User: The target is a carboxymuconolactone decarboxylase-like domain-containing protein from Burkholderiales.

Target sequence: MTQKPDDFTEIGDKTRRTIIGDEYVDPMLASLSPFDREWQKYLNNELWGRTWARGVLSHQQLSLINLGMLAGLGRMEEFELHFRIALKRTKVPLAQLREVLMHLSFYCGVPVGRDCFAIARRILKEENIDLTELEGTP

Starting antibody Fv: VH: QVQLVQSGAEVKKPGASVKVSCKASGYKFPHYEMHWVRQAPGQGLEWMGYIMVDSGTTEYNQKFKDRVTMTRDTSTSTVYMELSSLRSEDTAVYYCARDVIVGDGFEYWGQGTLVTVSS VL: DVVMTQSPLSLPVTLGQPASISCRSSQSLLRSKGNTYLHWFQQRPGQSPRRLIYKVSNRASGVPDRFSGSGSGTDFTLKISRVEAEDVGVYYCSQESVRTVTFGGGTKVEIK

This is the structural model for those sequences.
């Protein structure tokens, strides 16, 4: 069996599990039907294997981009998912998570920013995140 | 095959600094965390912090925050841990350890680097 | 920070008999969606630590099936169903919170 440059099955699966976690991936894969199975193979290869795994931007940079885009689109369920990812998996520094929410408040509007901060505060409390490092920062 | 190879043993005087290296090889996937864990003679394991190799961002155990600096050189696949203002209680074996999938624990460990701090 | 307490500190065992090591956390390790990042490591004399069990109950590659992990919340257990001579060493539990890791104090397993 030859390995071709465009076979991203292994890299895609590893990347997906790294970014969103086995606890998300395993139930999703177990629930696939013939209708969506091929679409999921396409996502595995192109989104996770090709796009997330390119290496030009770090996973943290990709997380910050996603937070801004999803907030701007009003996709708050997906914003919540990607905030959890940024916090727990790509491990964006807390000050940068605060900074991106500060920034998007003025490009997406204060009401969007308020919603994002409410989601973020709830998640930080759920995960018992120590916020002491933010005391005294800008 | 994945390997983590650390620099050799060091002897230092109190107040000096030490910089331990950890070279990674055999990785197929470029994203990883590199953690540092130390073990004083006859004692247990103590976590010091990690560096995100692709971004260079770090998180340190509060105990070491003012004295530890972790850096990386992506061109040589090497991570560094520098501990300053050394005290005799910093005498320990220092391990690098890698997490393959976040939350799966340290699958790979370096061989350890003994740092001895004595007058 | 989360404090991990292991018991016993020393565990003399007879070859072929079961062994059990306890690990207790100072606060619940349940995180979002029920995942628990509780791991077990073995350190044989003169060697680096080796991952045995990850996320409570998953056996690492190459680890014999006589090793098993269980527990939830604050109380966790590593079991060896039949102790062999090669199982001598110190066993550590660890927890991985979102940004930090802490280890238990270790349990030294020796053959009687």

Where does the antibody sit?

Advisor: It covers a largely helical surface around Leu87 to Pro93, reaching Lys14, Asp22, Gln60 and Glu127. Numbering is sequential along each chain. Antibody residues are marked heavy or light, and all others are the target's. Every structure and outcome here is a computed prediction, with no experimental measurement behind it.

User: The first round makes heavy Ser55→Gly, light Gly34→Arg and light Tyr37→Glu. The serine hydrogen-bonds to Gln60, the glycine has no steady contact, and the tyrosine grazes Glu23 and Arg89. What happens?

Advisor: Together they are predicted to boost binding, and this becomes the parent sequence. Light Arg34 forms a salt bridge with Glu127, and light Glu37 with Lys88. These pairings may outweigh the lost hydrogen bond and the like charge near each newcomer.

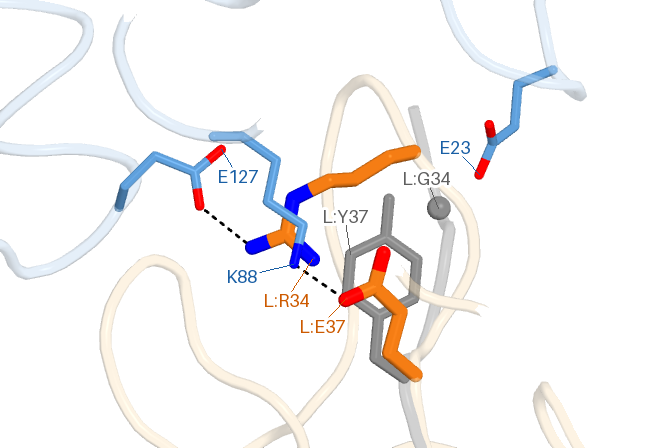
Light Gly34→Arg and Tyr37→Glu near Glu23, Lys88 and Glu127, with old side chains gray, new ones orange and target residues blue. Here and below, any dashes link polar atoms that lie close in one sampled model; the text follows the consensus of the predictions, so the two can differ.

User: What about light Arg34→Glu, Glu37→Tyr and Arg99→Gln? The first two hold those salt bridges, while light Arg99 hydrogen-bonds to the backbone of Leu87 and Val92.

Advisor: This is predicted to diminish binding sharply. Both bridges vanish, and light Gln99 bonds to the Asp130 backbone instead. Leaving Lys88 without acidic partners probably contributes.

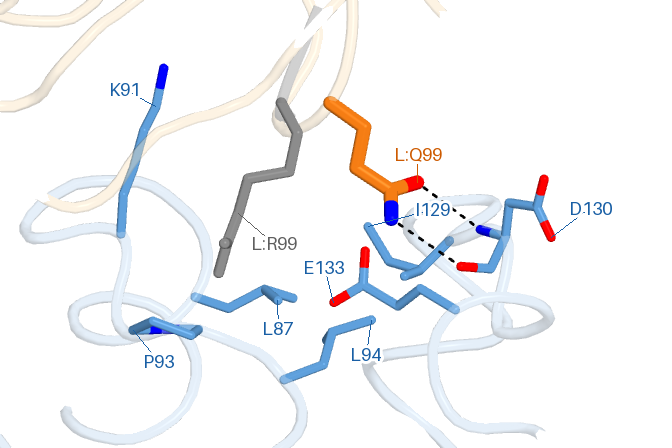
Light Arg99→Gln near Leu87, Lys91 and Asp130.

User: And heavy Thr57→Ile with light Arg34→Gly? The threonine bonds to Gln60 and rests on Pro93, and the arginine pairs with Glu127.

Advisor: Predicted binding diminishes greatly. No reliable pose emerges, so new contacts are unknown, but neither replacement side chain can supply the old polar interaction.

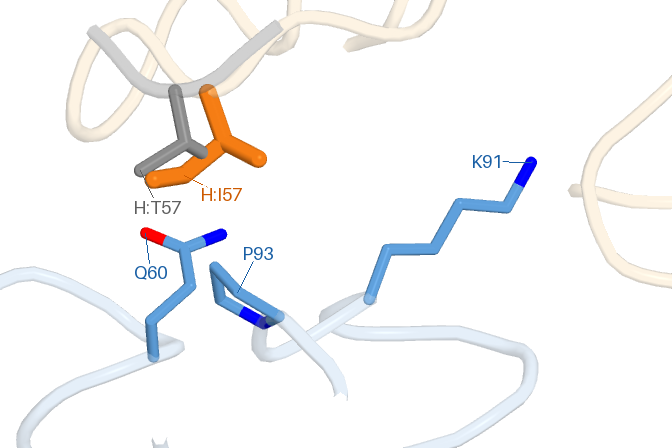
Heavy Thr57→Ile near Gln60, Lys91 and Pro93.

User: Next come heavy Gly55→Ser, light Lys33→Tyr and light Glu96→Asp. The glycine brushes Gln60, the lysine lies against Arg84, and the glutamate pairs with Lys88.

Advisor: The set is predicted to boost binding and becomes the parent sequence. Heavy Ser55 regains its bond to Gln60. Light Tyr33 lies against Arg84 and hydrogen-bonds to Glu127, plausibly suiting that spot better than a positive lysine. The shorter light Asp96 loses its salt bridge. No single substitution can take the credit.

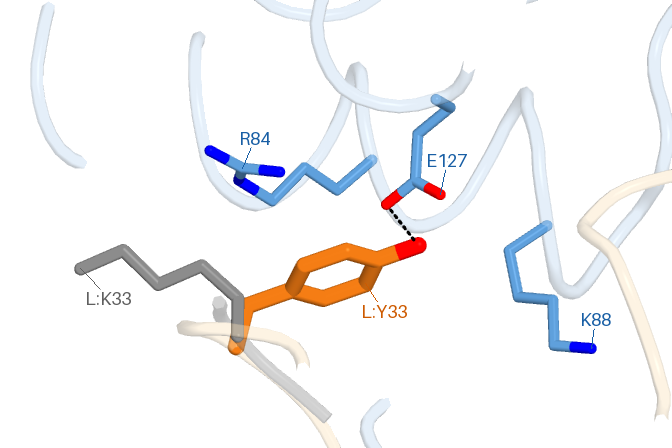
Light Lys33→Tyr near Arg84, Lys88 and Glu127.

User: How do heavy Ser55→Gln, heavy Ile101→Ser and light Glu37→Asp fare? The old residues contact Gln60, Arg17 and Lys88, respectively.

Advisor: They are predicted to diminish binding substantially. Light Asp37 keeps the salt bridge, but heavy Gln55 touches Gln60 without a hydrogen bond, and heavy Ser101 loses Arg17. A small polar side chain may be a poor replacement for isoleucine's packing surface.

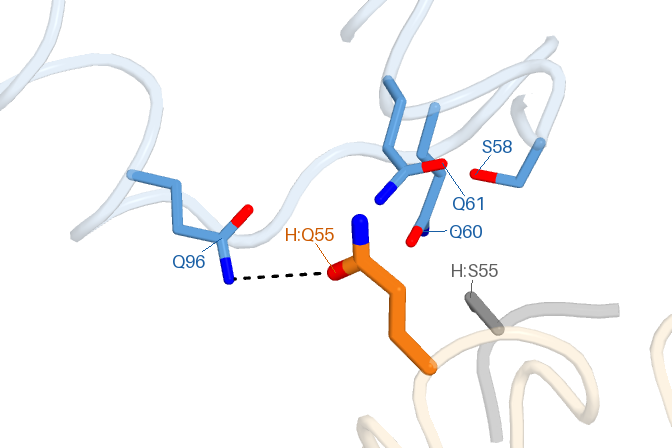
Heavy Ser55→Gln near Ser58 and Gln60.

User: Consider heavy Glu33→Arg, heavy Ile101→Leu and light Ser32→Ala. The glutamate pairs with Lys91, the isoleucine leans on Arg17, and the serine bonds to Glu126.

Advisor: Binding is predicted to diminish steeply, with no trustworthy pose to inspect. Placing arginine opposite Lys91 could turn attraction into repulsion, though the other substitutions may matter too.

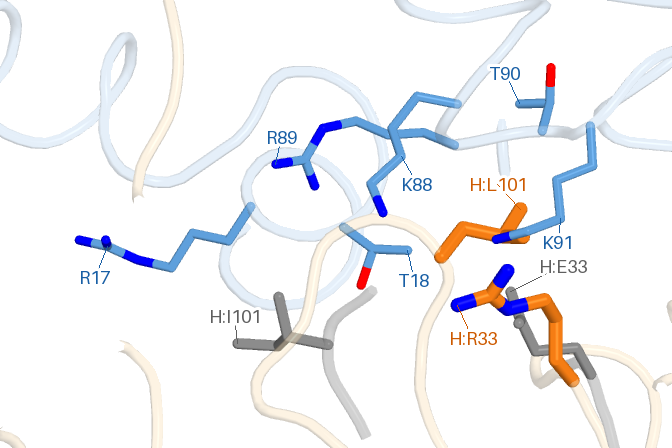
Heavy Ile101→Leu and Glu33→Arg, overlaid on the parent pose near Arg17 and Lys91.

User: What of heavy Val53→Ala and Asp99→Pro? Neither old residue steadily touches the target.

Advisor: Predicted binding is essentially unchanged, so the parent sequence stays. The replacements make no steady contact either, which may explain the tolerance.

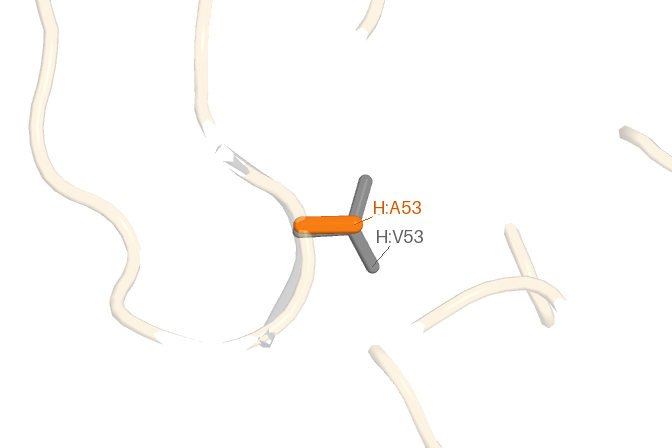
Heavy Val53→Ala, with no target residue close enough to draw.

User: Now heavy Asp99→Pro comes with heavy Val100→Arg. The aspartate has no target partner, and the valine only skims Lys14 and Thr18.

Advisor: This pair is predicted to boost binding, and both enter the parent sequence. Heavy Arg100 reaches Asp22 to form a salt bridge, while the proline stays off the target. The bridge is a plausible cause, although the proline could help by shaping the loop.

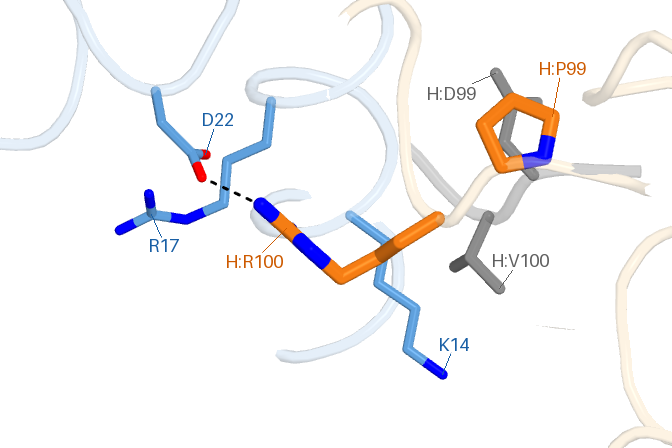
Heavy Val100→Arg and Asp99→Pro near Lys14, Arg17 and Asp22.

User: What follows from heavy Arg100→Leu, heavy Ile101→Phe and light Tyr33→Lys? The arginine pairs with Asp22, the isoleucine touches Arg17 and Thr18, and the tyrosine engages Arg84 and Glu127.

Advisor: The combination is predicted to diminish binding severely. Heavy Phe101 settles against Lys14 and Arg17, but the leucine and lysine find no steady partners. The new ring apparently cannot offset those losses.

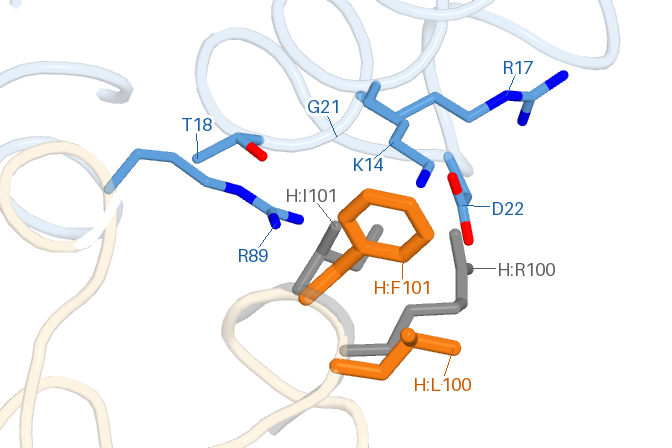
Heavy Ile101→Phe and Arg100→Leu near Lys14, Arg17 and Asp22.

User: And heavy Tyr50→Ala with heavy Ser55→Asn? The tyrosine presses against Lys91, and the serine bonds to Gln60.

Advisor: Binding is predicted to diminish. Alanine falls short of Lys91, asparagine only grazes Ser58 and Gln60, and heavy Asp54 loses its hold on Ser58 and His59. Lost packing, lost hydrogen bonds or both could be responsible.

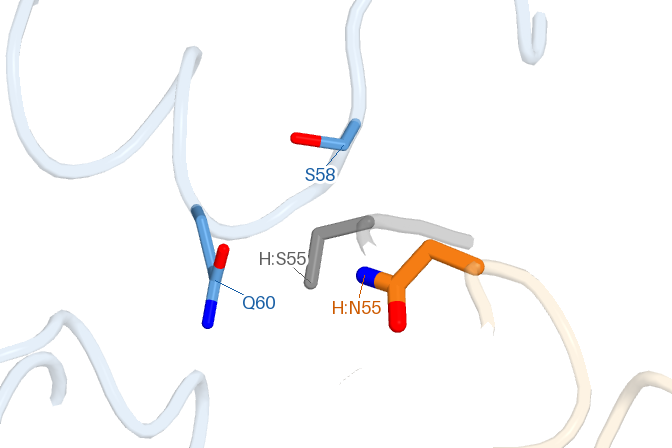
Heavy Ser55→Asn near Ser58 and Gln60.

User: This round has heavy Thr57→Gln, light Arg34→Trp and light Val98→Tyr. The threonine contacts Gln60 and Pro93, the arginine Lys88 and Glu127, and the valine a patch including Leu87 and Ile129.

Advisor: Predicted binding holds about level, and none is carried forward. Heavy Gln57 keeps both contacts and bonds to the Lys91 backbone. Light Trp34 spreads over Arg84, Ile85, Lys88 and their neighbors, while light Tyr98 meets Leu87, Leu94 and Ile129. Added packing may compensate for the lost Glu127 bridge.

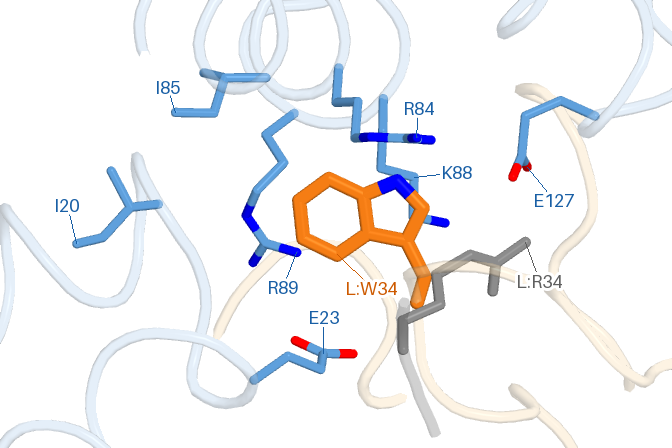
Light Arg34→Trp near Glu23, Arg84, Ile85, Lys88 and Arg89.

User: How about heavy Tyr32→Arg and light Tyr33→Ile? The former tyrosine brushes Lys14 and Thr18, and the latter engages Arg84 and Glu127.

Advisor: These are predicted to diminish binding markedly. Heavy Arg32 gains a hydrogen bond to Thr18, but light Ile33 keeps only Arg84, and light Asn35 loses Glu23. The result fits a role for the light tyrosine's bond to Glu127, without isolating it.

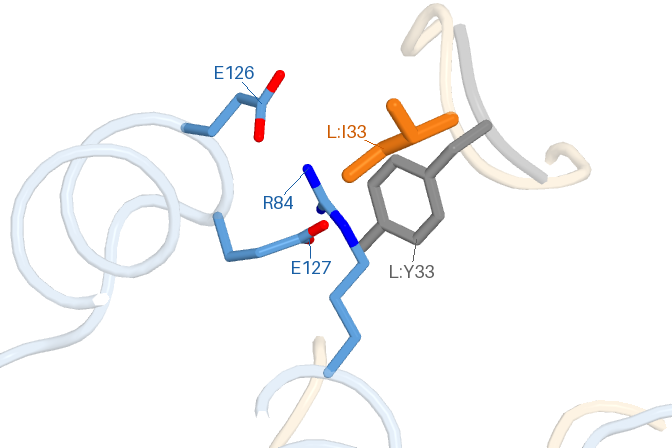
Light Tyr33→Ile near Arg84, Glu126 and Glu127.

User: Take heavy Thr57→Ile, heavy Ile101→Phe and light Arg99→Asn. The threonine bonds to Gln60, the isoleucine touches Arg17 and Thr18, and the arginine bonds to the Leu87 and Val92 backbone.

Advisor: Predicted binding diminishes greatly, and the pose is too uncertain to read. Asparagine is probably too short to replace those backbone bonds, and an isoleucine side chain cannot hydrogen-bond to Gln60.

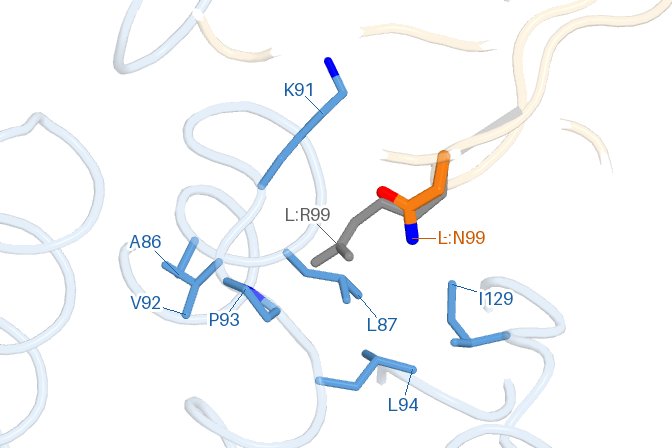
Light Arg99→Asn, overlaid on the parent pose near Leu87, Lys91 and Val92.

User: What do heavy Met52→Trp, heavy Val102→Gln and light Arg34→Tyr do? The methionine touches Thr90 and Lys91, the valine Lys88 and Arg89, and the arginine Lys88 and Glu127.

Advisor: They are predicted to diminish binding strongly. Tryptophan meets Gln60 and Thr90, glutamine bonds to Arg89, and tyrosine bonds to the Arg84 backbone. However, the salt bridge goes, and light Tyr33 also loses Glu127. The new shapes may unsettle neighboring contacts.

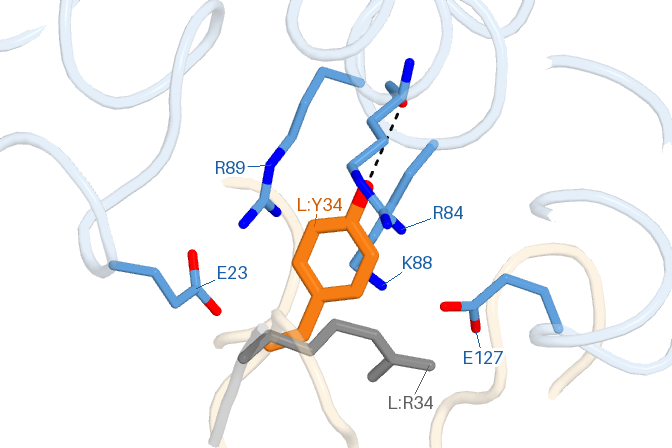
Light Arg34→Tyr near Arg84, Lys88, Arg89 and Glu127.

User: And heavy Lys28→Ile, Tyr32→Asp and Ser55→Gln? The lysine rests on Ile11, the tyrosine skims Lys14 and Thr18, and the serine bonds to Gln60.

Advisor: Little change in binding is predicted, and the parent sequence stays. Of the three, only heavy Gln55 steadily touches the target, at Ser58 and Gln60. Its tolerance here suggests that the fifth round's drop owes more to the accompanying substitutions.

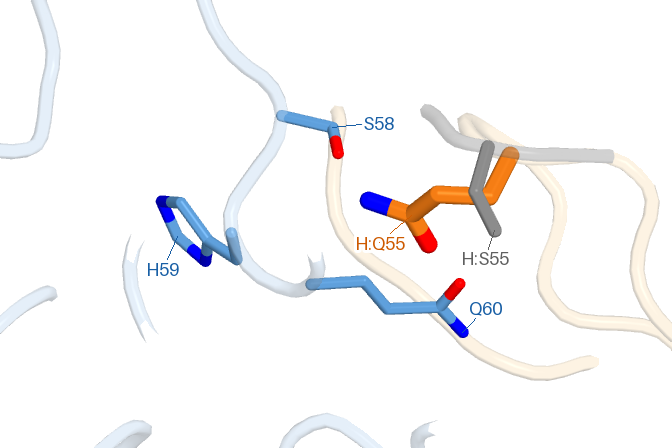
Heavy Ser55→Gln near Ser58, His59 and Gln60.

User: Which design comes out best?

Advisor: The eighth round's design does. It carries heavy Asp99→Pro and Val100→Arg, plus light Lys33→Tyr, Gly34→Arg, Tyr37→Glu and Glu96→Asp, which together are predicted to boost binding greatly over the start.

Final sequence: VH: QVQLVQSGAEVKKPGASVKVSCKASGYKFPHYEMHWVRQAPGQGLEWMGYIMVDSGTTEYNQKFKDRVTMTRDTSTSTVYMELSSLRSEDTAVYYCARPRIVGDGFEYWGQGTLVTVSS VL: DVVMTQSPLSLPVTLGQPASISCRSSQSLLRSYRNTELHWFQQRPGQSPRRLIYKVSNRASGVPDRFSGSGSGTDFTLKISRVEAEDVGVYYCSQDSVRTVTFGGGTKVEIK

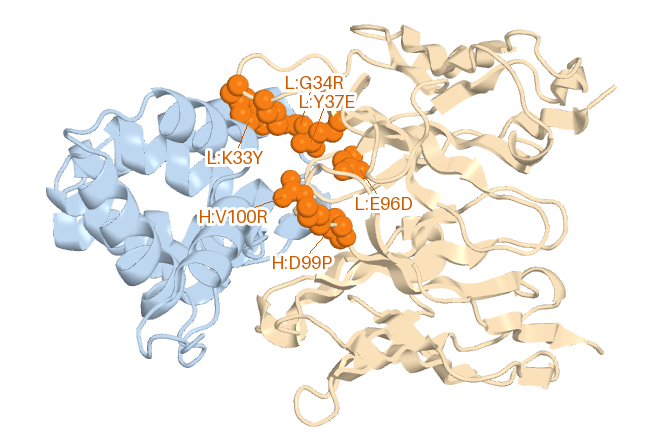
The final complex, with the target pale blue, the antibody pale orange and side chains that differ from the start as orange spheres.

User: What does this target want from a binder?

Advisor: The predictions favor matching its alternating charges, though grouped substitutions make each assignment an inference. That means glutamate at heavy 33 for Lys91 and at light 37 for Lys88, with arginine at heavy 100 for Asp22. Light 34 suits arginine for Glu127, although broad tryptophan packing appears tolerated.

They also favor tyrosine at light 33, a long arginine at light 99 to reach the target's backbone, and a hydrogen-bonding side chain at heavy 57. Packing comes from heavy Tyr50, Met52, Ile101 and Val102, and from light Val98. Heavy 28, 53 and 55 look more permissive.

The changes to avoid, on these predictions, are reversing the charges facing Lys91 or Glu127, putting isoleucine at heavy 57, shortening light Arg99, and removing the light Tyr33 ring.